Fitting a nanobody to a DUF1508 protein

A surface made of short strands and polar loops poses a chemical dilemma: a binder must cover the exposed hydrophobic groups without leaving their polar neighbors short of partners. The target here, a DUF1508 domain-containing protein from an unclassified Chryseobacterium, offered such a site, with isoleucine, phenylalanine and proline scattered among serines, asparagines and charged residues. The binder was a nanobody of 114 residues.

Target sequence: MNNNYNIVITETPSGYYNFILKNDKSSLLFSENYTSRSGCNNGAESLKINAKKISNYTSLKNQTKYFFIVKAANGQILAQSKKYESESKLRNEIEKIILIFENNISIINE

Starting nanobody: QVQLVESGGGLVQAGGSLRLSCAASGSDGTFFEEGWYRQAPGKQRELVAAITIYGRINYADSVKGRFTLSRDNAKNTVYLQMNSLKPEDTAVYYCNVQDVRYYWGQGTQVTVSS

This is the structural model for those sequences.
Amino acid sequence: MNNNYNIVITETPSGYYNFILKNDKSSLLFSENYTSRSGCNNGAESLKINAKKISNYTSLKNQTKYFFIVKAANGQILAQSKKYESESKLRNEIEKIILIFENNISIINE
Amino acid sequence: QVQLVESGGGLVQAGGSLRLSCAASGSDGTFFEEGWYRQAPGKQRELVAAITIYGRINYADSVKGRFTLSRDNAKNTVYLQMNSLKPEDTAVYYCNVQDVRYYWGQGTQVTVSS
């Protein structure tokens, strides 16, 4: 169930730009900071395409927590996930996120 | 809903130290960015120190070497250790985190006297 998830571009309080896959209650994917809105928008468009393919997801572990990154075709990291307590929860979240992207989401500039 | 509780502000002599704390509740403890901003009267709010989920820590040039940002994951609390304080550090200090949106604390006053 896609509960109104979108890729939302915002200007940070320090004057950078980032994008977040989120709805009103949850945030799932986080970009790096960009120096321009246009660069950020290009990254968000790339995420829309690349997040549909499980092969672009790389699962990682930091100490006791699990997270993943989504990469572009050129290997650039587009977004990083939250940290999760187990590998099985991580896999379930990846599957959920792919379904979100398969249901056509919007890029919103705030 | 994320709620932020700031503490540790006050009046201190120049050259002294303070430690600010920001305890976050209403989240799983994962934020894209978290840190501290400050605003002196008549000035714009400015970054003091922030850390991103990618592990990058950014300090304002004016505080490098004197201020240290740290995090206690068990308490979901971020700290700002402020050493060698100067009168120009006088400001309201705001805790800030990014999740669904930017959340701000109500601010804690830091006053550095000569």

Residues are numbered sequentially along each chain, not by an antibody convention. All structures were computed, and each change in binding reflects how a predictive model rated the interface, not a measurement. Every variant was made from the best design so far and compared with it, and the residues swapped always belonged to the binder.

1. Phe32→Pro altered CDR1, where the phenylalanine had rested against the target's Asn18, Phe30, Ser31 and Asn33. The swap was predicted to boost binding, and this became the best design so far. Proline lay on the target's Ile20 and Phe30, and may have set the loop in a more suitable shape. The binder's Thr30 now reached target Phe30, and its Glu33 reached target Thr12 and Ser14, although its Asp28 lost a salt bridge to target Lys82.

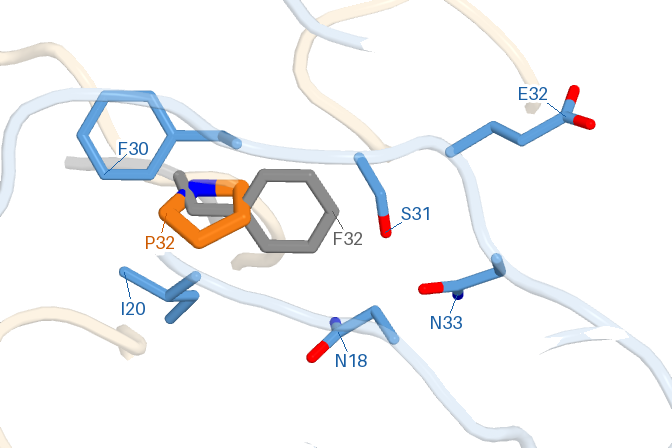
Phe32→Pro near target Asn18, Ile20 and Phe30, with the old side chain in gray, the new one in orange and target residues in blue. Here and below, any dashes link polar atoms that lie close in one sampled model; only those that persist from model to model count as bonds in the text.

2. Pro32→Trp put a large ring where proline had met the target's Ile20 and Phe30. This variant was a poorer predicted binder. Tryptophan kept both partners, added target Thr12, Asn18 and Asn33, and hydrogen-bonded to the Ser31 backbone. However, the binder's Glu33 and Asn58 lost contacts, suggesting that bulk here was accommodated at the expense of other residues.

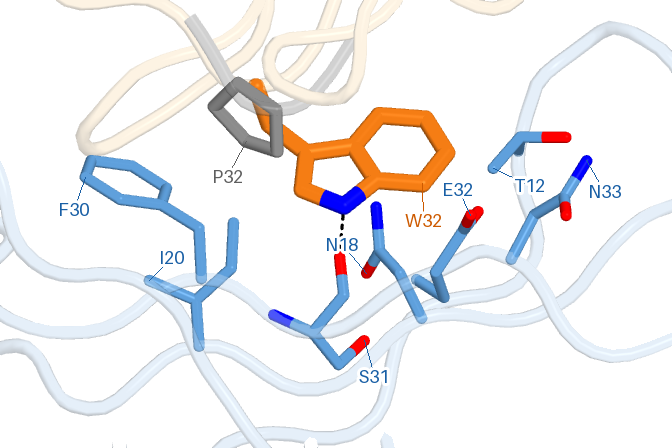
Pro32→Trp beside target Thr12, Asn18, Ile20 and Phe30.

3. Thr30→Gln/Asn96→Ile/Val100→Asp changed CDR1 and CDR3. The threonine had touched target Phe30 and Lys82, the asparagine had grazed Pro13, and the valine had leaned on Lys25 and Ser26 while its backbone hydrogen-bonded to Lys22. Predicted binding fell sharply. No reliable complex emerged, so the loss could not be traced to any one swap.

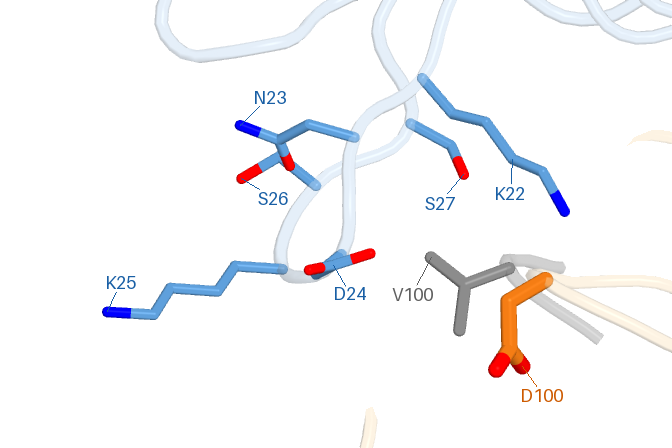
Val100→Asp at the target loop from Lys22 to Ser27.

4. Ile53→Gln made a CDR2 side chain polar; the isoleucine had sat against the target's Phe30 and Gln80. The change was predicted to diminish binding. Glutamine retained Phe30 but lost Gln80, and a new hydrogen bond from binder Glu33 to target Thr12 did not compensate. Perhaps the long, flexible amide fitted this spot less well.

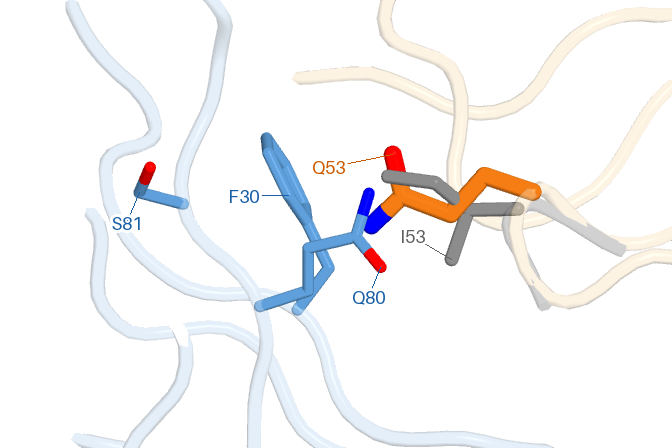
Ile53→Gln next to target Phe30, Gln80 and Ser81.

5. Thr30→Glu placed a negative charge where threonine had contacted target Phe30 and Lys82. The result was a poorer predicted binder. Glutamate formed a salt bridge with target Lys83 but abandoned both earlier partners, and the binder's Glu33, Ile53 and Asn58 each lost a contact. An exposed ion pair, competing with water, probably could not repay that lost fit.

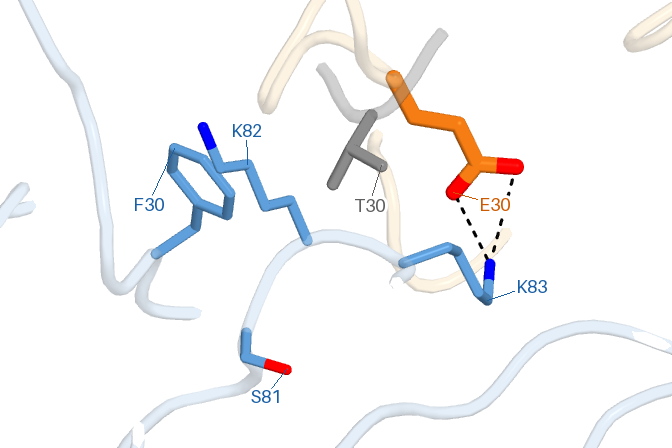
Thr30→Glu near target Phe30, Lys82 and Lys83.

6. Glu33→Asp/Asn58→Gly/Val100→Phe involved all three CDRs. The glutamate had touched target Thr12 and hydrogen-bonded to Ser14 and Asn33, the asparagine had lain on Tyr16, and the valine had held the loop at Lys22, Lys25 and Ser26. Together the swaps were predicted to diminish binding greatly. The model could not place this binder with confidence, leaving their separate effects unknown.

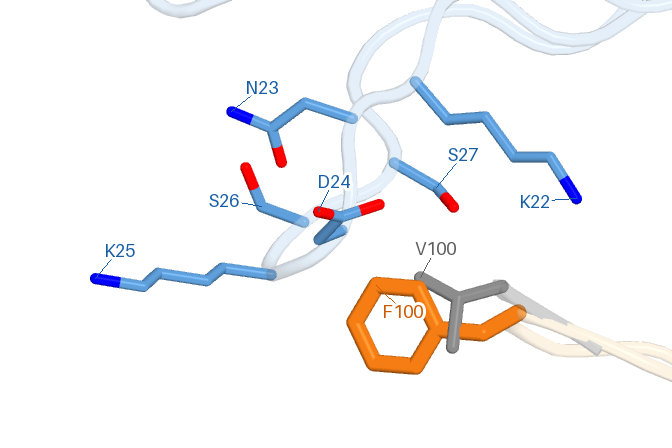
Val100→Phe alongside target Lys22, Lys25 and Ser26.

7. Thr30→Leu/Ile53→Gln/Asp99→Thr replaced two residues that shared the target's Phe30, and an aspartate that hydrogen-bonded to target Ser27. This was a far poorer predicted binder, with no trustworthy docking. Ile53→Gln had already been unfavorable alone, but how much the other two swaps added could not be determined.

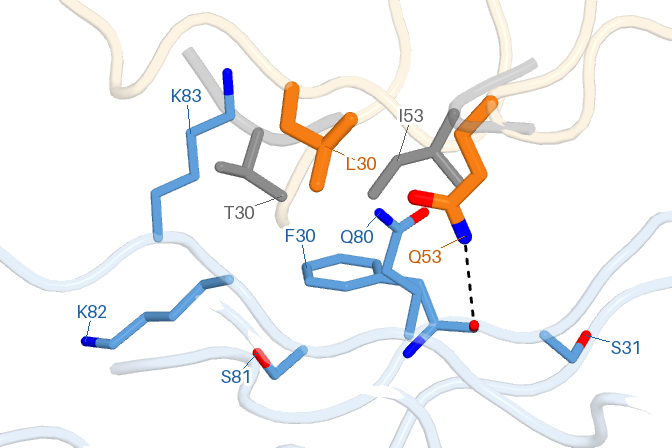
Thr30→Leu and Ile53→Gln around target Phe30, Gln80 and Lys82.

8. Thr30→Glu/Tyr54→Gln/Val100→Tyr repeated the glutamate swap near target Phe30 and Lys82 and enlarged the residue by Lys22. It also removed a CDR2 tyrosine that had covered target Ser31, Glu32 and Gln80 and hydrogen-bonded to the backbones of Phe30 and Gln80. The model predicted much weaker binding and settled on no dependable arrangement. Losing so well-connected a ring may have contributed, though this was not isolated.

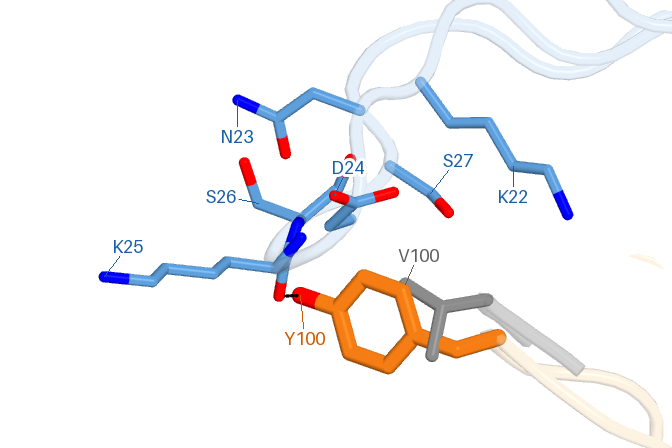
Val100→Tyr by target residues Lys22 through Ser27.

9. Ile53→Ser shrank the side chain that lay on target Phe30 and Gln80. Predicted binding was essentially unchanged, and the isoleucine was kept. Serine only brushed Gln80, but binder Thr52 engaged target Glu32 and binder Tyr102 hydrogen-bonded to target Thr10, possibly offsetting the loss. Since serine was tolerated, polarity alone did not explain the earlier result with glutamine.

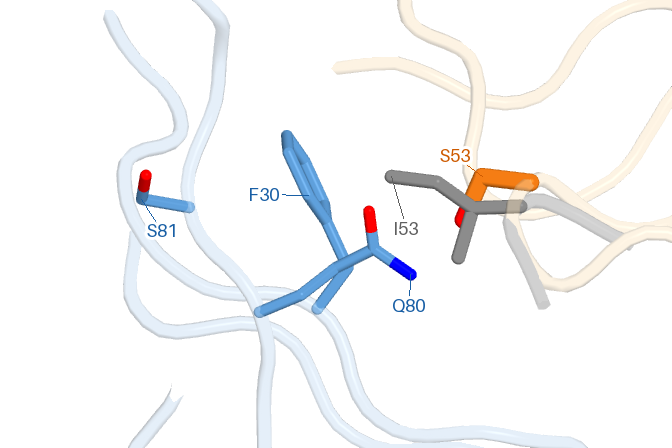
Ile53→Ser facing target Phe30, Gln80 and Ser81.

10. Asp28→Tyr exchanged a CDR1 acid, only lightly in contact with target Lys82 and Lys83, for an aromatic ring. The swap was predicted to diminish binding. Tyrosine found no lasting partner, and binder Thr30 came away from target Phe30 and Lys82. The aspartate may have helped indirectly, through loop shape or a loose attraction to the lysines.

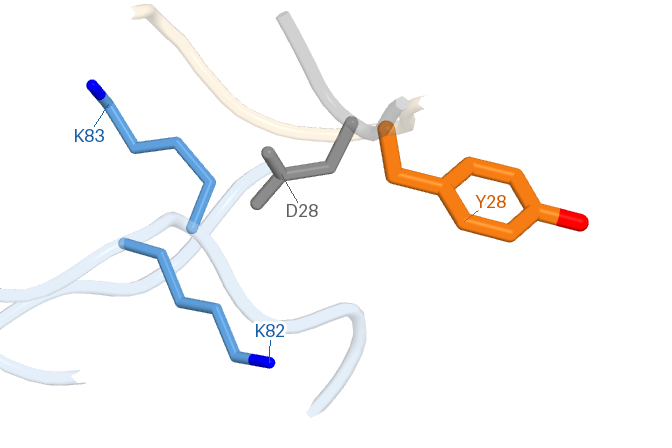
Asp28→Tyr with target Lys82 and Lys83.

11. Val100→Tyr, on its own, replaced the valine that met target Lys25 and Ser26 and made a backbone hydrogen bond to Lys22. The variant was a much poorer predicted binder. Tyrosine lay against target Asp24 and Lys25, but the bond to Lys22 disappeared, and the binder's Pro32, Tyr54 and Gln98 each lost a contact. The ring probably pushed the CDR3 backbone out of position, with effects across the interface.

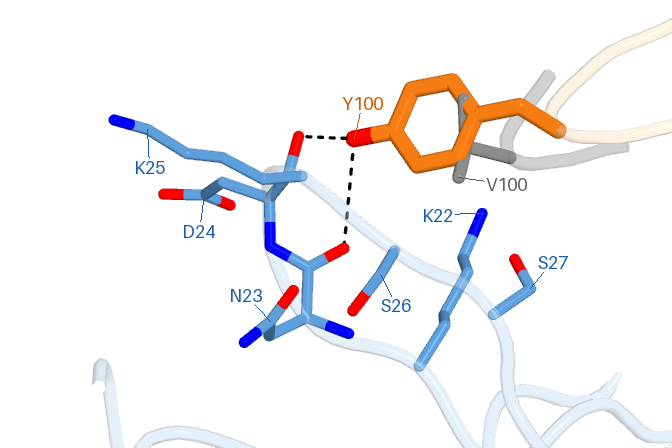
Val100→Tyr with target Lys22, Asp24, Lys25 and Ser26.

12. Ile53→Asn/Arg56→Ser/Val100→Phe changed the isoleucine on target Phe30 and Gln80, an arginine that skimmed Glu32 and Asn33, and the valine at Lys22. Binding was predicted to drop steeply, and no credible complex formed. A ring at binder position 100 was a reasonable suspect after the tyrosine result, but the CDR2 swaps could also have mattered.

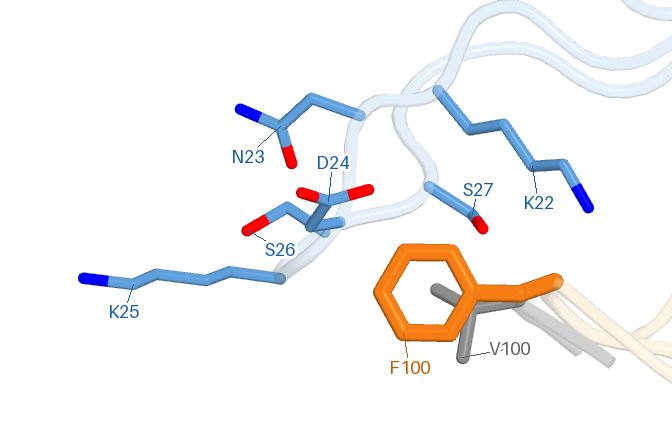
Val100→Phe at the target segment spanning Lys22 to Ser27.

13. Asp28→Tyr/Ile53→Glu/Arg56→Leu replaced the acid near target Lys82 and Lys83, the isoleucine on Phe30 and Gln80, and the arginine near Glu32 and Asn33. The combination gave a far poorer predicted binder whose placement was uncertain. Adding a negative charge to CDR2 while removing a positive one may have been unfavorable near target Glu32, and Asp28→Tyr had carried a cost by itself.

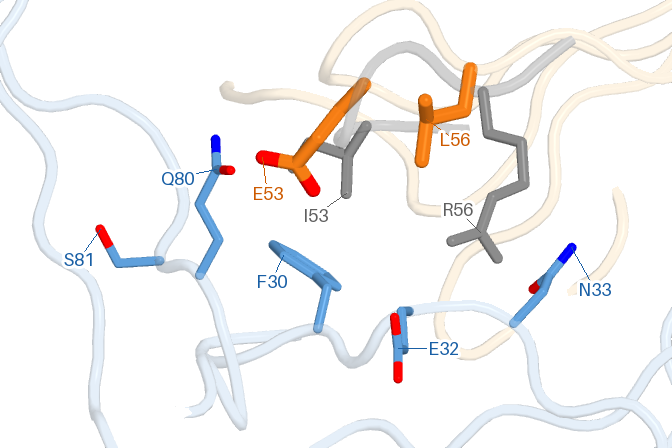
Ile53→Glu and Arg56→Leu, with the variant laid onto the earlier design's pose, near target Phe30, Glu32 and Gln80.

14. Asp28→Asn/Thr30→Asn/Thr52→His altered the two CDR1 residues near target Lys82 and a CDR2 threonine at the fringe of target Asn33. These swaps were predicted to diminish binding. Histidine leaned on target Glu32 and hydrogen-bonded to the Ser31 backbone. However, binder Asn28 had no stable partner, Asn30 kept only target Lys82, and Ile53 lost target Gln80. Those losses apparently outweighed the gain.

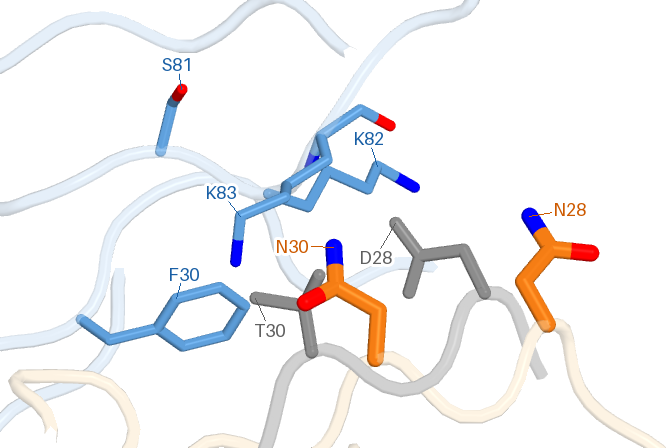
Thr30→Asn and Asp28→Asn beside target Phe30, Lys82 and Lys83.

15. Glu33→Tyr/Thr52→Asn/Tyr54→Phe replaced the glutamate that reached target Thr12, Ser14 and Asn33, the threonine near Asn33, and the tyrosine over Ser31, Glu32 and Gln80. The trio was predicted to boost binding and was carried forward as the best design so far. Binder Tyr33 covered target Asn18, Ile20 and Phe30 and hydrogen-bonded to the Ser31 backbone. Binder Asn52 bonded to target Glu32, and Phe54 gave up the tyrosine's hydrogen bonds while extending to target Ile77 and Ala79. Better burial of hydrophobic surface probably helped, even though binder Thr30 lost its contacts, but no single swap could be credited.

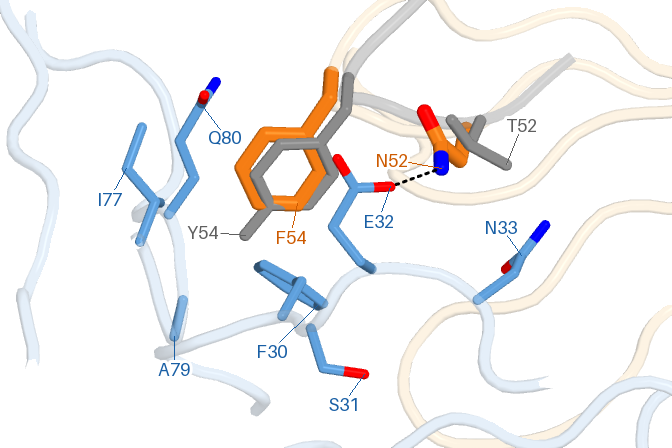
Tyr54→Phe and Thr52→Asn among target Ser31, Glu32, Ile77, Ala79 and Gln80.

16. Tyr102→Thr removed a CDR3 ring that rested on target Pro13 and now also hydrogen-bonded to the Glu11 backbone. Predicted binding was greatly diminished. Threonine made no persistent contact, and the binder's Tyr33 and Gln98 both lost target Ile20. The short side chain presumably could not reach the proline, loosening the neighboring interface as well.

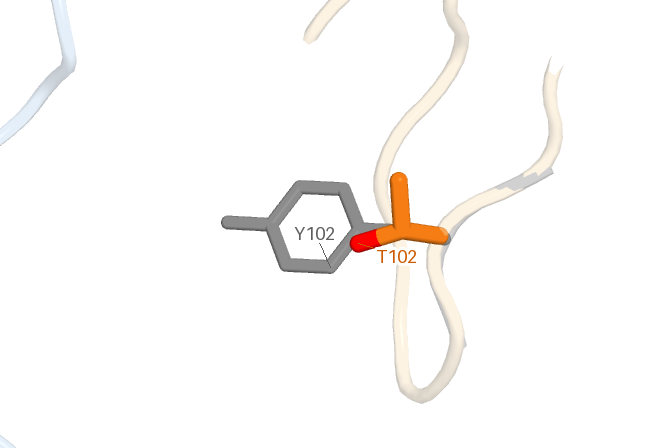
Tyr102→Thr, with the old binder laid onto the new pose and no target residue close enough to be drawn.

17. Tyr102→Phe kept the ring on target Pro13 but deleted the hydroxyl, in a residue that had bonded to the Glu11 backbone. This variant was a better predicted binder and became the best design so far. Phenylalanine spread over target Thr10, Thr12 and Pro13. Read with the threonine result, this suggested that the ring was what mattered, and that it settled better without a hydroxyl to satisfy.

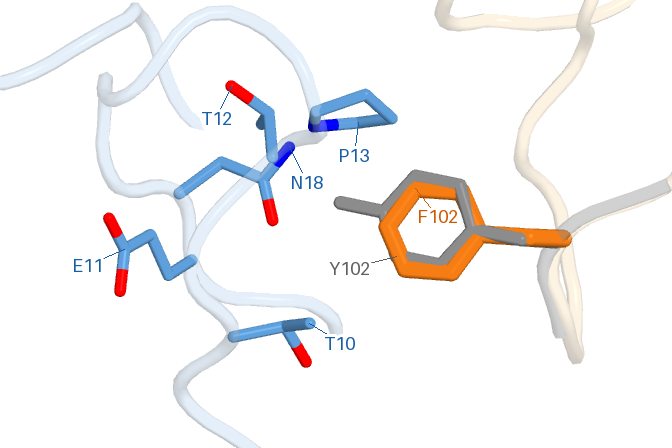
Tyr102→Phe against target Thr10, Glu11, Thr12 and Pro13.

18. Gly29→Ser added a small side chain at a CDR1 position with no regular target partner. The swap left predicted binding about level and was not kept. Serine made no consistent contact either, as would be expected for a position outside the interface.

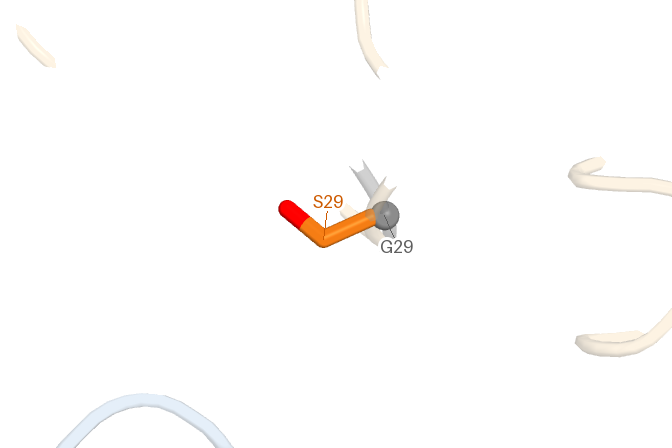
Gly29→Ser, with no target residue near enough to be drawn.

19. Asp28→Tyr/Ile53→Lys/Val100→Ile changed an aspartate that no longer touched the target, the isoleucine that lay on target Phe30 and Gln80 and bonded to Gln80 through its backbone, and the valine at Lys22 and Ser26. The outcome was a much poorer predicted binder without a dependable pose. Given the two accompanying swaps, it remained unclear whether binder position 100 could accept even one extra carbon.

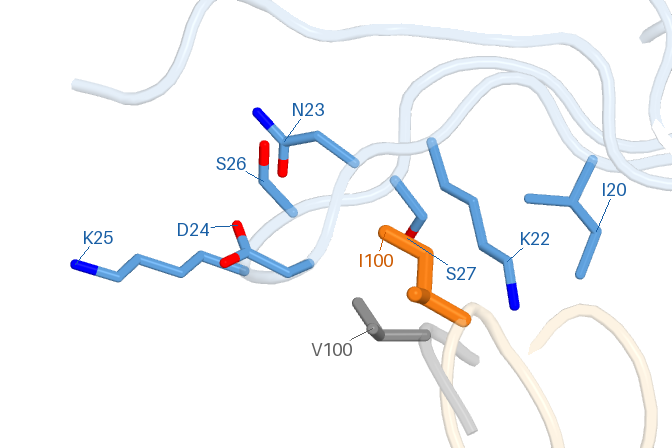
Val100→Ile, with the variant laid onto the earlier design's pose, near target Ile20, Lys22 and Ser26.

The best design overall came from variant 17 and carried Phe32→Pro/Glu33→Tyr/Thr52→Asn/Tyr54→Phe/Tyr102→Phe. It was a far better predicted binder than the starting nanobody, and its interface was modelled with confidence.

Final nanobody: QVQLVESGGGLVQAGGSLRLSCAASGSDGTFPYEGWYRQAPGKQRELVAAINIFGRINYADSVKGRFTLSRDNAKNTVYLQMNSLKPEDTAVYYCNVQDVRFYWGQGTQVTVSS

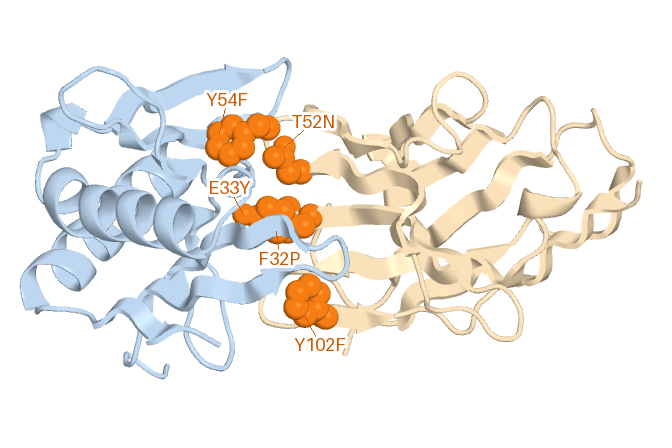
The whole final complex, with the target pale blue, the binder pale orange and the side chains that differ from the start shown as orange spheres.

The predictions favored aromatic rings on three target patches: binder Tyr33 on Asn18, Ile20 and Phe30; Phe54 on Ile77, Ala79 and Gln80; and Phe102 on Thr10, Thr12 and Pro13. Only the last was tested in isolation. The framework's Tyr37 and Trp104 also rested on target Pro13. Compact side chains suited other places, with proline preferred at binder position 32 and valine at 100, where the backbone bonded to target Lys22. Position 53 accepted isoleucine or serine.

Polar partners completed the modelled interface: binder Asn52 and Arg56 for target Glu32, Gln98 for Asn18, and Asp99 for Ser27 and Lys82. The predictions argued against large rings at binder positions 28, 32 and 100, glutamine at 53, a short polar side chain at 102, and trading close packing for an exposed salt bridge at 30.